Side-chain changes in a minibinder against a DUF4177 domain-containing protein

The target was a DUF4177 domain-containing protein from Gammaproteobacteria.

Target sequence: MMYLVLEVQSTEHTDKCGQLNAWVNVPTHTAAMEILHEELSLEGWALINVVESNTTDETDYFPPCTSLDAFNEAKRGLLALRFL

Starting minibinder sequence: SPEAQAFIDASYDTLSPLRPLYRALAAYLKANPGGEEADEKRKLEGEVPQRLKEVSLAAFFVVQEEKARQ

Folding the sequences together gives this model.
Amino acid sequence: MMYLVLEVQSTEHTDKCGQLNAWVNVPTHTAAMEILHEELSLEGWALINVVESNTTDETDYFPPCTSLDAFNEAKRGLLALRFL
Amino acid sequence: SPEAQAFIDASYDTLSPLRPLYRALAAYLKANPGGEEADEKRKLEGEVPQRLKEVSLAAFFVVQEEKARQ
């Protein structure tokens, strides 16, 4: 599972920028970036910067936590995004 | 606030299924460009991205508003 911290900008409201946590159920950074560019664009966000990029697994999380919920969402689907 | 968190959670529950739905619809239309009901399916393909953008932006604003309260 790839975990990333992203800087994003709204494509429709270009003065709105934020940070986003992303969980992507792929093994590599390159594969995660391809998915994120496409999926963020669908939601109206441009990817500006990658602040952090790491592999993660279930053992990195201590229940109850919202990050584990996002990890499990990405494990079931492909992707989970959470604004900071 | 529990109310803001409930809204944020509901927003993510809305977004999660819409992404794979859009990808499946786009793939179907790419494979069946002249199929029956193609115009109706293209209209739906256009509507899903708007819903994704609206919900995603709403979640962003509520998160920013909660941060400002702290």
């Amino acid at each position: 599972m790839m975990y990333l911290v992203l800087e994003v900008q709204s494509t429709e409201h270009t003065d709105k920028c934020g940070q986003l946590n992303a969980w992507v159920n792929v093994p590599t950074h390159t594969a995660a970036m391809e998915i994120l560019h496409e999926e963020l664009s669908l939601e109206g966000w441009a990817l500006i910067n990658v602040v952090e990029s790491n592999t993660t697994d279930e053992t990195d999380y201590f229940p109850p936590c919202t990050s584990l919920d996002a990890f499990n969402e990405a494990k079931r689907g492909l992707l989970a995004l959470r604004f900071l | 606030s529990p109310e803001a968190q409930a809204f944020i959670d509901a927003s993510y529950d809305t977004l999660s299924p819409l992404r794979p739905l859009y990808r499946a619809l786009a793939a179907y239309l790419k494979a069946n460009p002249g199929g029956e009901e193609a115009d109706e399916k293209r209209k739906l393909e256009g509507e899903v991205p708007q819903r994704l953008k609206e919900v995603s932006l709403a979640a962003f604003f509520v998160v920013q508003e909660e941060k400002a309260r702290q």

All structures and effects on binding were predicted by computation, and none was measured.

(1) The R23M variant's engagement with the target was predicted to fade sharply relative to the starting sequence, which served as the working design. Binder Arg23, in helix 1, had formed a salt bridge with target Glu39, whereas the variant had no reliable bound arrangement. Methionine is long but uncharged, so the lost ion pair was a plausible cause.

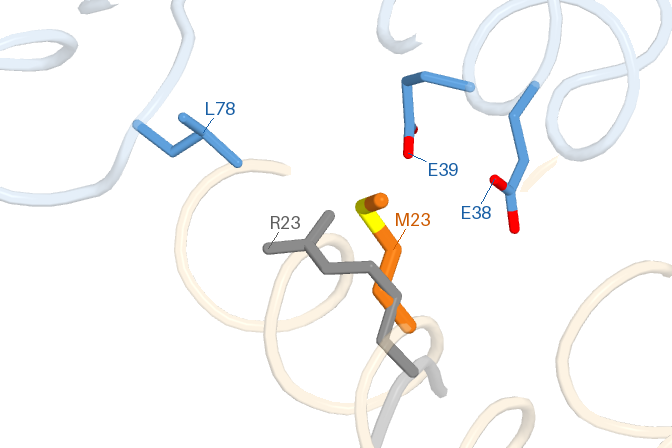
The R23M change, with the old side chain in gray, the new one in orange, and target Glu38, Glu39 and Leu78 in blue. These views use one predicted model apiece and draw its polar contacts as dashes; the text counts only contacts that most of the models share.

(2) The P49I variant was predicted to bind far less tightly than the working design. Binder Pro49, in helix 2, had only grazed target Leu42, and with isoleucine the binder could not be placed with confidence. So slight an original contact did not explain the loss.

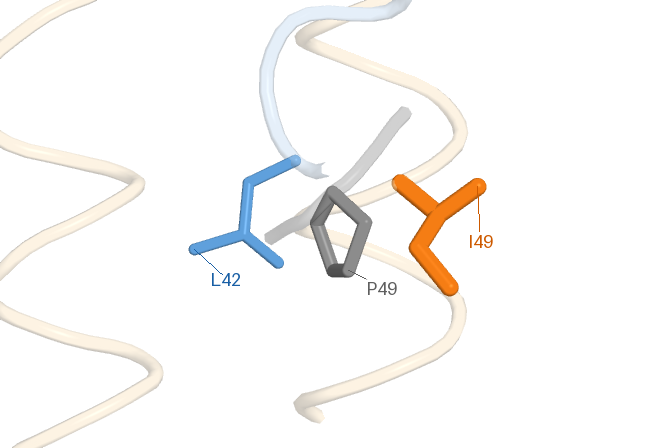
P49I superimposed on the earlier pose, with target Leu42.

(3) In the Q64L variant, the modelled interaction was greatly weakened. Binder Gln64, late in helix 2, had hydrogen-bonded to the backbone of target Leu84. A leucine side chain cannot make that bond, which may be why no dependable complex emerged.

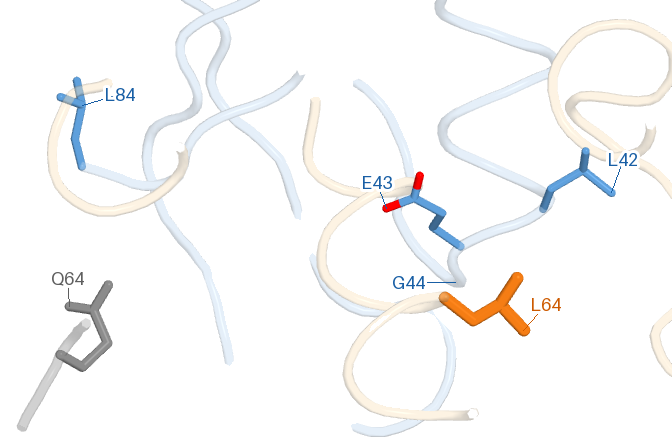
Q64L overlaid on the earlier pose, with target Leu42, Glu43, Gly44 and Leu84.

(4) The R23W variant was expected to bind the target much worse. Its placement was uncertain, and the rigid, neutral indole presumably offered no substitute for the salt bridge between binder Arg23 and target Glu39.

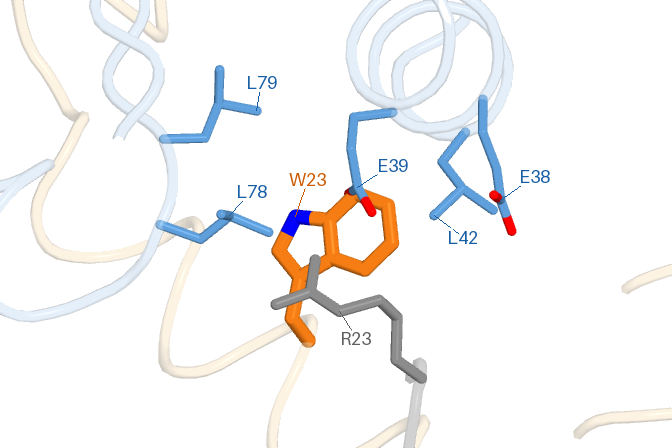
R23W on the earlier pose, with target Glu38, Glu39, Leu42, Leu78 and Leu79.

(5) The L52N variant's computed engagement with the target fell steeply. Binder Leu52, in helix 2, had rested against target Leu42 and Glu43, but asparagine yielded no well-defined complex. A polar amide was probably a poor partner for the target's leucine.

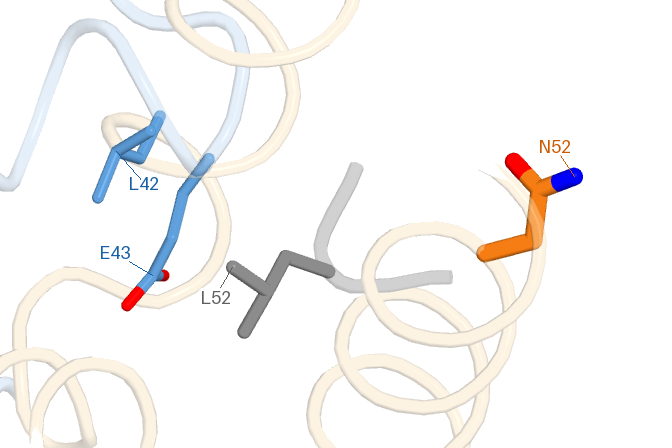
L52N on the earlier pose, with target Leu42 and Glu43.

(6) The complex with the Y22F variant was predicted to be far less tight than that of the working design. Binder Tyr22, in helix 1, had lain against target Leu42, and removing only its hydroxyl left the binding mode unresolved. That contact did not account for the result, since phenylalanine retains the ring.

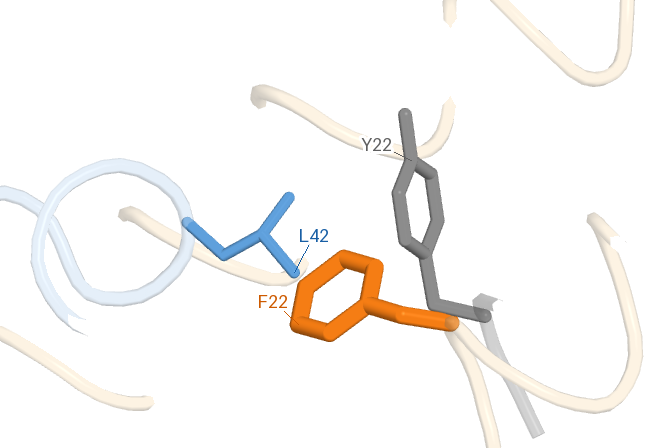
Y22F superimposed on the earlier pose, with target Leu42.

(7) In the F60I variant, the predicted interaction was severely weakened. Binder Phe60, in helix 2, had nestled among target Lys16, Cys17, Trp45 and Phe83, while no contacts could be trusted for isoleucine. Hydrophobicity alone seemed insufficient where a broad, flat ring had met two aromatic neighbours.

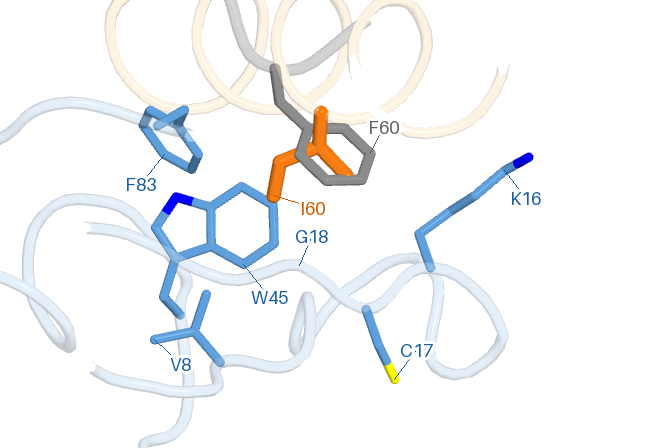
F60I with target Val8, Lys16, Cys17, Gly18, Trp45 and Phe83.

(8) The F60D variant was computed to bind the target far worse. It too lacked a credible bound arrangement. Aspartate removed the ring that had met target Trp45 and Phe83, and burying a carboxylate beside them would probably be costly.

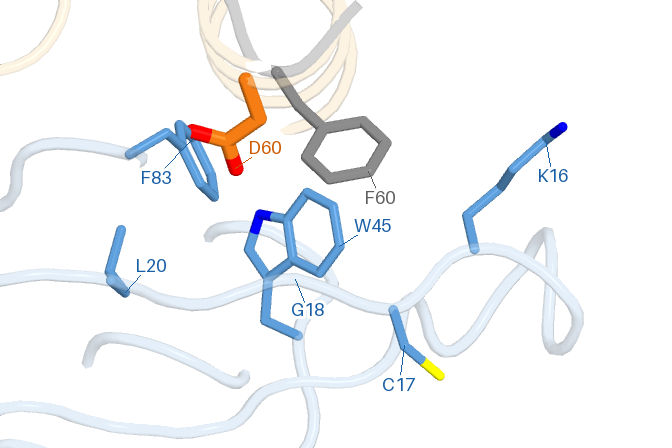
F60D on the earlier pose, with target residues including Lys16, Cys17, Trp45 and Phe83.

(9) The R19V variant's engagement was predicted to diminish greatly. From helix 1, binder Arg19 had formed salt bridges with target Glu43 and Glu73, touched Glu39 and Leu79, and hydrogen-bonded to the Leu79 backbone. Valine presumably lacked both the reach and the charge for this network, and the variant was not reliably positioned. The starting sequence thus remained the working design.

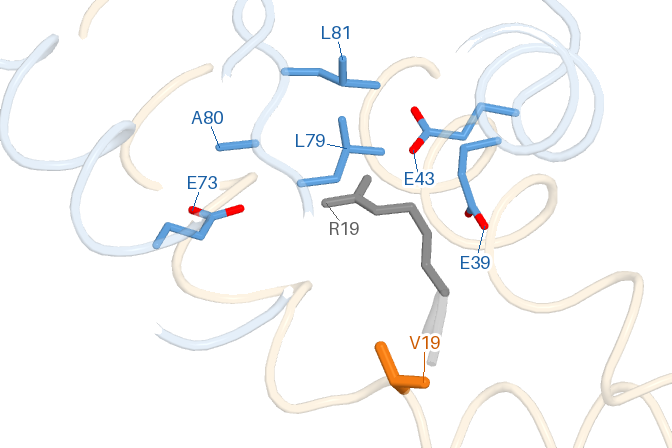
R19V on the earlier pose, with target residues including Glu39, Glu43, Glu73 and Leu79.

(10) The Y22V variant was predicted to bind more tightly than the working design, and replaced it. Binder Val22 only brushed target Leu42, against which the tyrosine had packed. Elsewhere, binder Arg19 exchanged its packing against target Leu79 for Leu81, while binder Lys53 and Ala59 gained contacts with target Leu42 and Phe83, respectively. The smaller side chain may have let both helices settle more favorably.

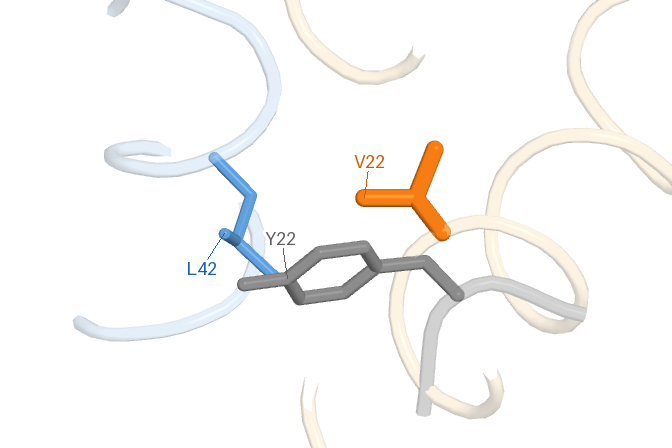
Y22V with target Leu42.

(11) In the P49V variant, the modelled interaction was strengthened, and the change was carried forward. Binder Val49 sat against target Leu42, which proline had scarcely reached. Binder Ser16 gained a contact with target Glu73, and binder Arg19 paired with Glu73 and met Leu79, as it had at the start, although binder Leu52 lost touch with target Glu43. Better coverage of Leu42 may have helped. The contrast with isoleucine could reflect either size or background, since that trial still had Tyr22 in the binder.

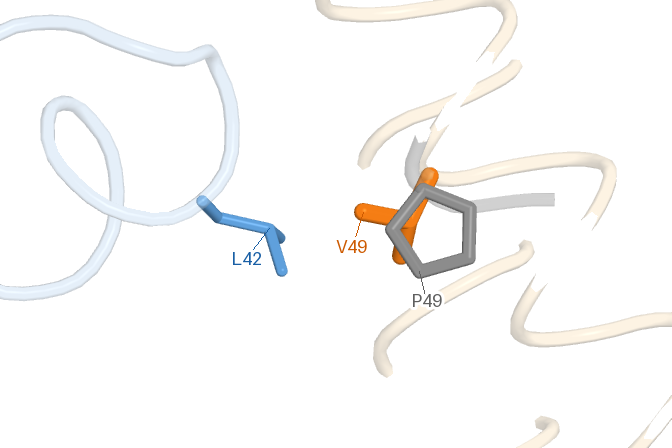
P49V with target Leu42.

(12) The R23S variant was expected to bind the target far worse. In the working design, binder Arg23 now hydrogen-bonded to the backbone of target Gly77 and leaned on Leu78, besides pairing with Glu39. Serine, which gave no trustworthy complex, was probably too short to span these partners and also lacked the charge.

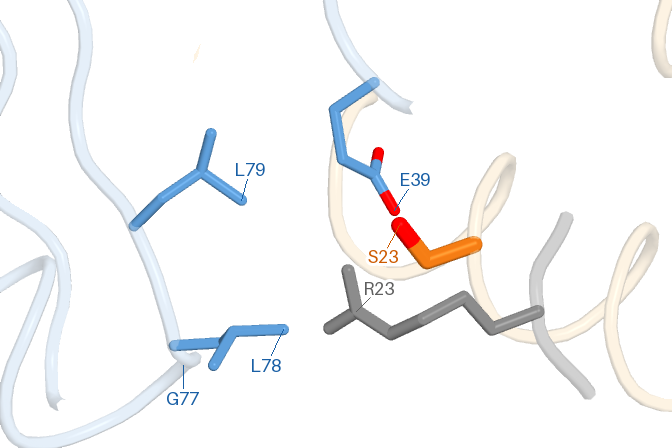
R23S on the earlier pose, with target Glu39, Gly77, Leu78 and Leu79.

(13) With R23M, now made alongside Val22 and Val49, predicted engagement again dropped sharply. The binder's position became uncertain. Methionine could in principle touch target Leu78, so the result pointed to a need for arginine's polar contacts with Glu39 and Gly77.

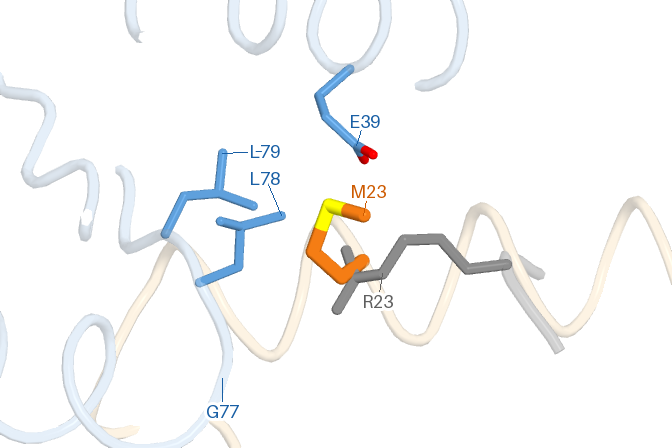
R23M overlaid on the earlier pose, with target Glu39, Gly77, Leu78 and Leu79.

(14) The complex with the R23I variant was computed to be much less tight than that of the working design. Isoleucine's side chain could bond with neither target Glu39 nor Gly77, and no clear binding mode appeared. Neutral replacements of very different shapes had fared alike, suggesting that the guanidinium group mattered.

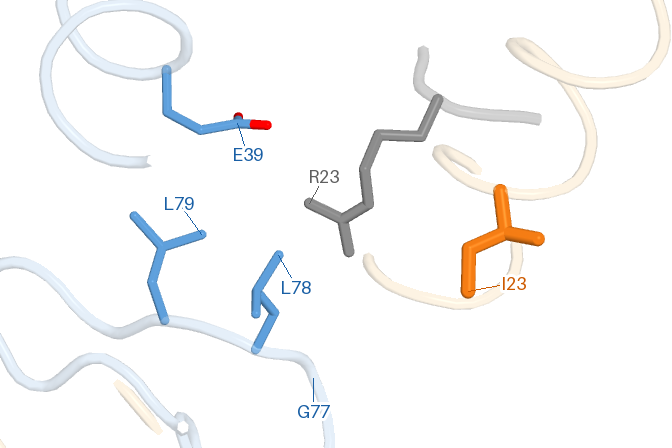
R23I on the earlier pose, with target Glu39, Gly77, Leu78 and Leu79.

(15) In the K67H variant, the predicted interaction was greatly weakened. Binder Lys67, near the end of helix 2, had lain against target Leu84, whereas histidine made no consistent contact. The binder shifted, and its Ser16, Val49 and Ala59 parted from target Glu73, Leu42 and Phe83, respectively. Lysine's long aliphatic stem may therefore have helped to orient the whole binder.

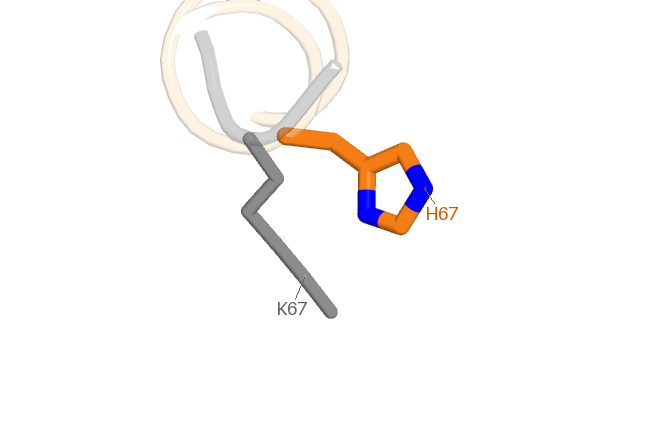
K67H, with the old binder laid onto the new pose and no target residue near enough to be drawn.

(16) The V22R variant was predicted to bind the target better and became the working design. Binder Arg22 kept the contact that valine by then made with target Leu42 and added a salt bridge with Glu39. Its hydrocarbon stem and charged tip apparently suited these neighbouring nonpolar and acidic residues.

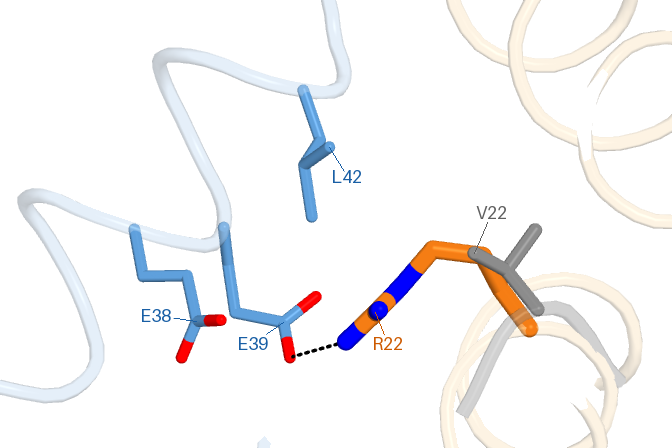
V22R with target Glu38, Glu39 and Leu42.

(17) The F60P variant's modelled engagement faded severely, and the change was not kept. Binder Pro60 still touched target Trp45 and Phe83 but lacked phenylalanine's contacts with Lys16 and Cys17. Binder Gln64 gained a hydrogen bond to the target Cys17 backbone, yet binder Lys53 lost target Gly44, and binder Ala59 and Val63 lost target Phe83. Proline probably underfilled the site and may also have distorted helix 2.

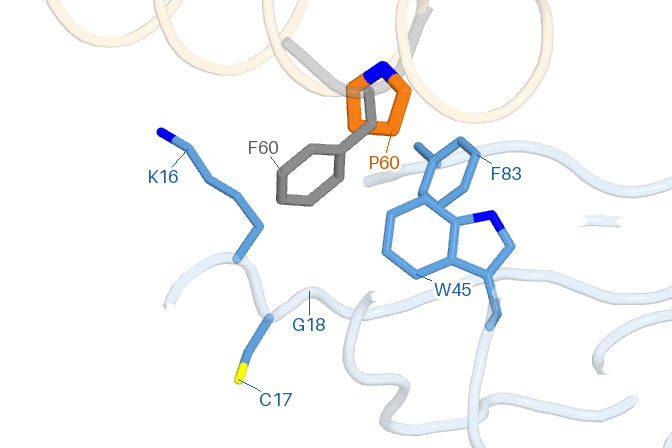
F60P with target Lys16, Cys17, Gly18, Trp45 and Phe83.

The best design overall differed from the start by Y22R and P49V. It was predicted to bind far better than the starting sequence, and its interface was modelled with confidence.

Final sequence: SPEAQAFIDASYDTLSPLRPLRRALAAYLKANPGGEEADEKRKLEGEVVQRLKEVSLAAFFVVQEEKARQ

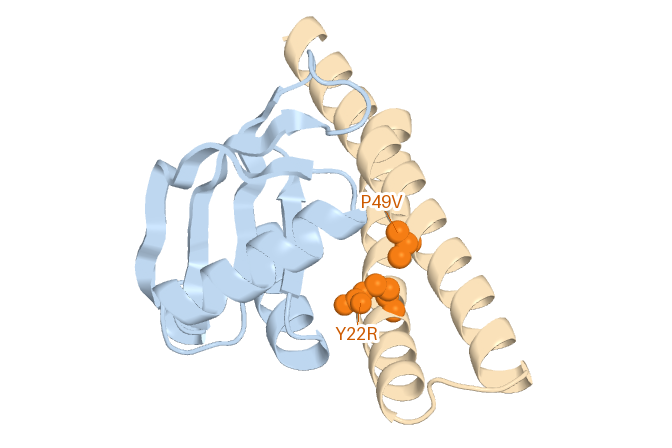
The whole final complex, with the target in pale blue, the binder in pale orange, and the side chains changed by Y22R and P49V as orange spheres.

Taken together, the predictions favored arginines along helix 1 facing the target's acidic residues, with binder Arg19 meeting Glu43 and Glu73, and binder Arg22 and Arg23 meeting Glu39. Around target Leu42, they favored a compact valine at binder position 49 and arginine rather than an aromatic ring at 22. Further along helix 2, they favored the aromatic binder Phe60 against target Trp45 and Phe83, followed by a hydrogen-bonding Gln64 and a long Lys67 at target Leu84. Binder Tyr12, Ser56 and Leu57 also contacted the target but were never varied. The changes to avoid, on this computed evidence, were neutral replacements at binder positions 19 and 23, loss of the aromatic ring at 60 and histidine at 67, together with phenylalanine at 22, isoleucine at 49, asparagine at 52 and leucine at 64, these four having been tried only in the starting sequence.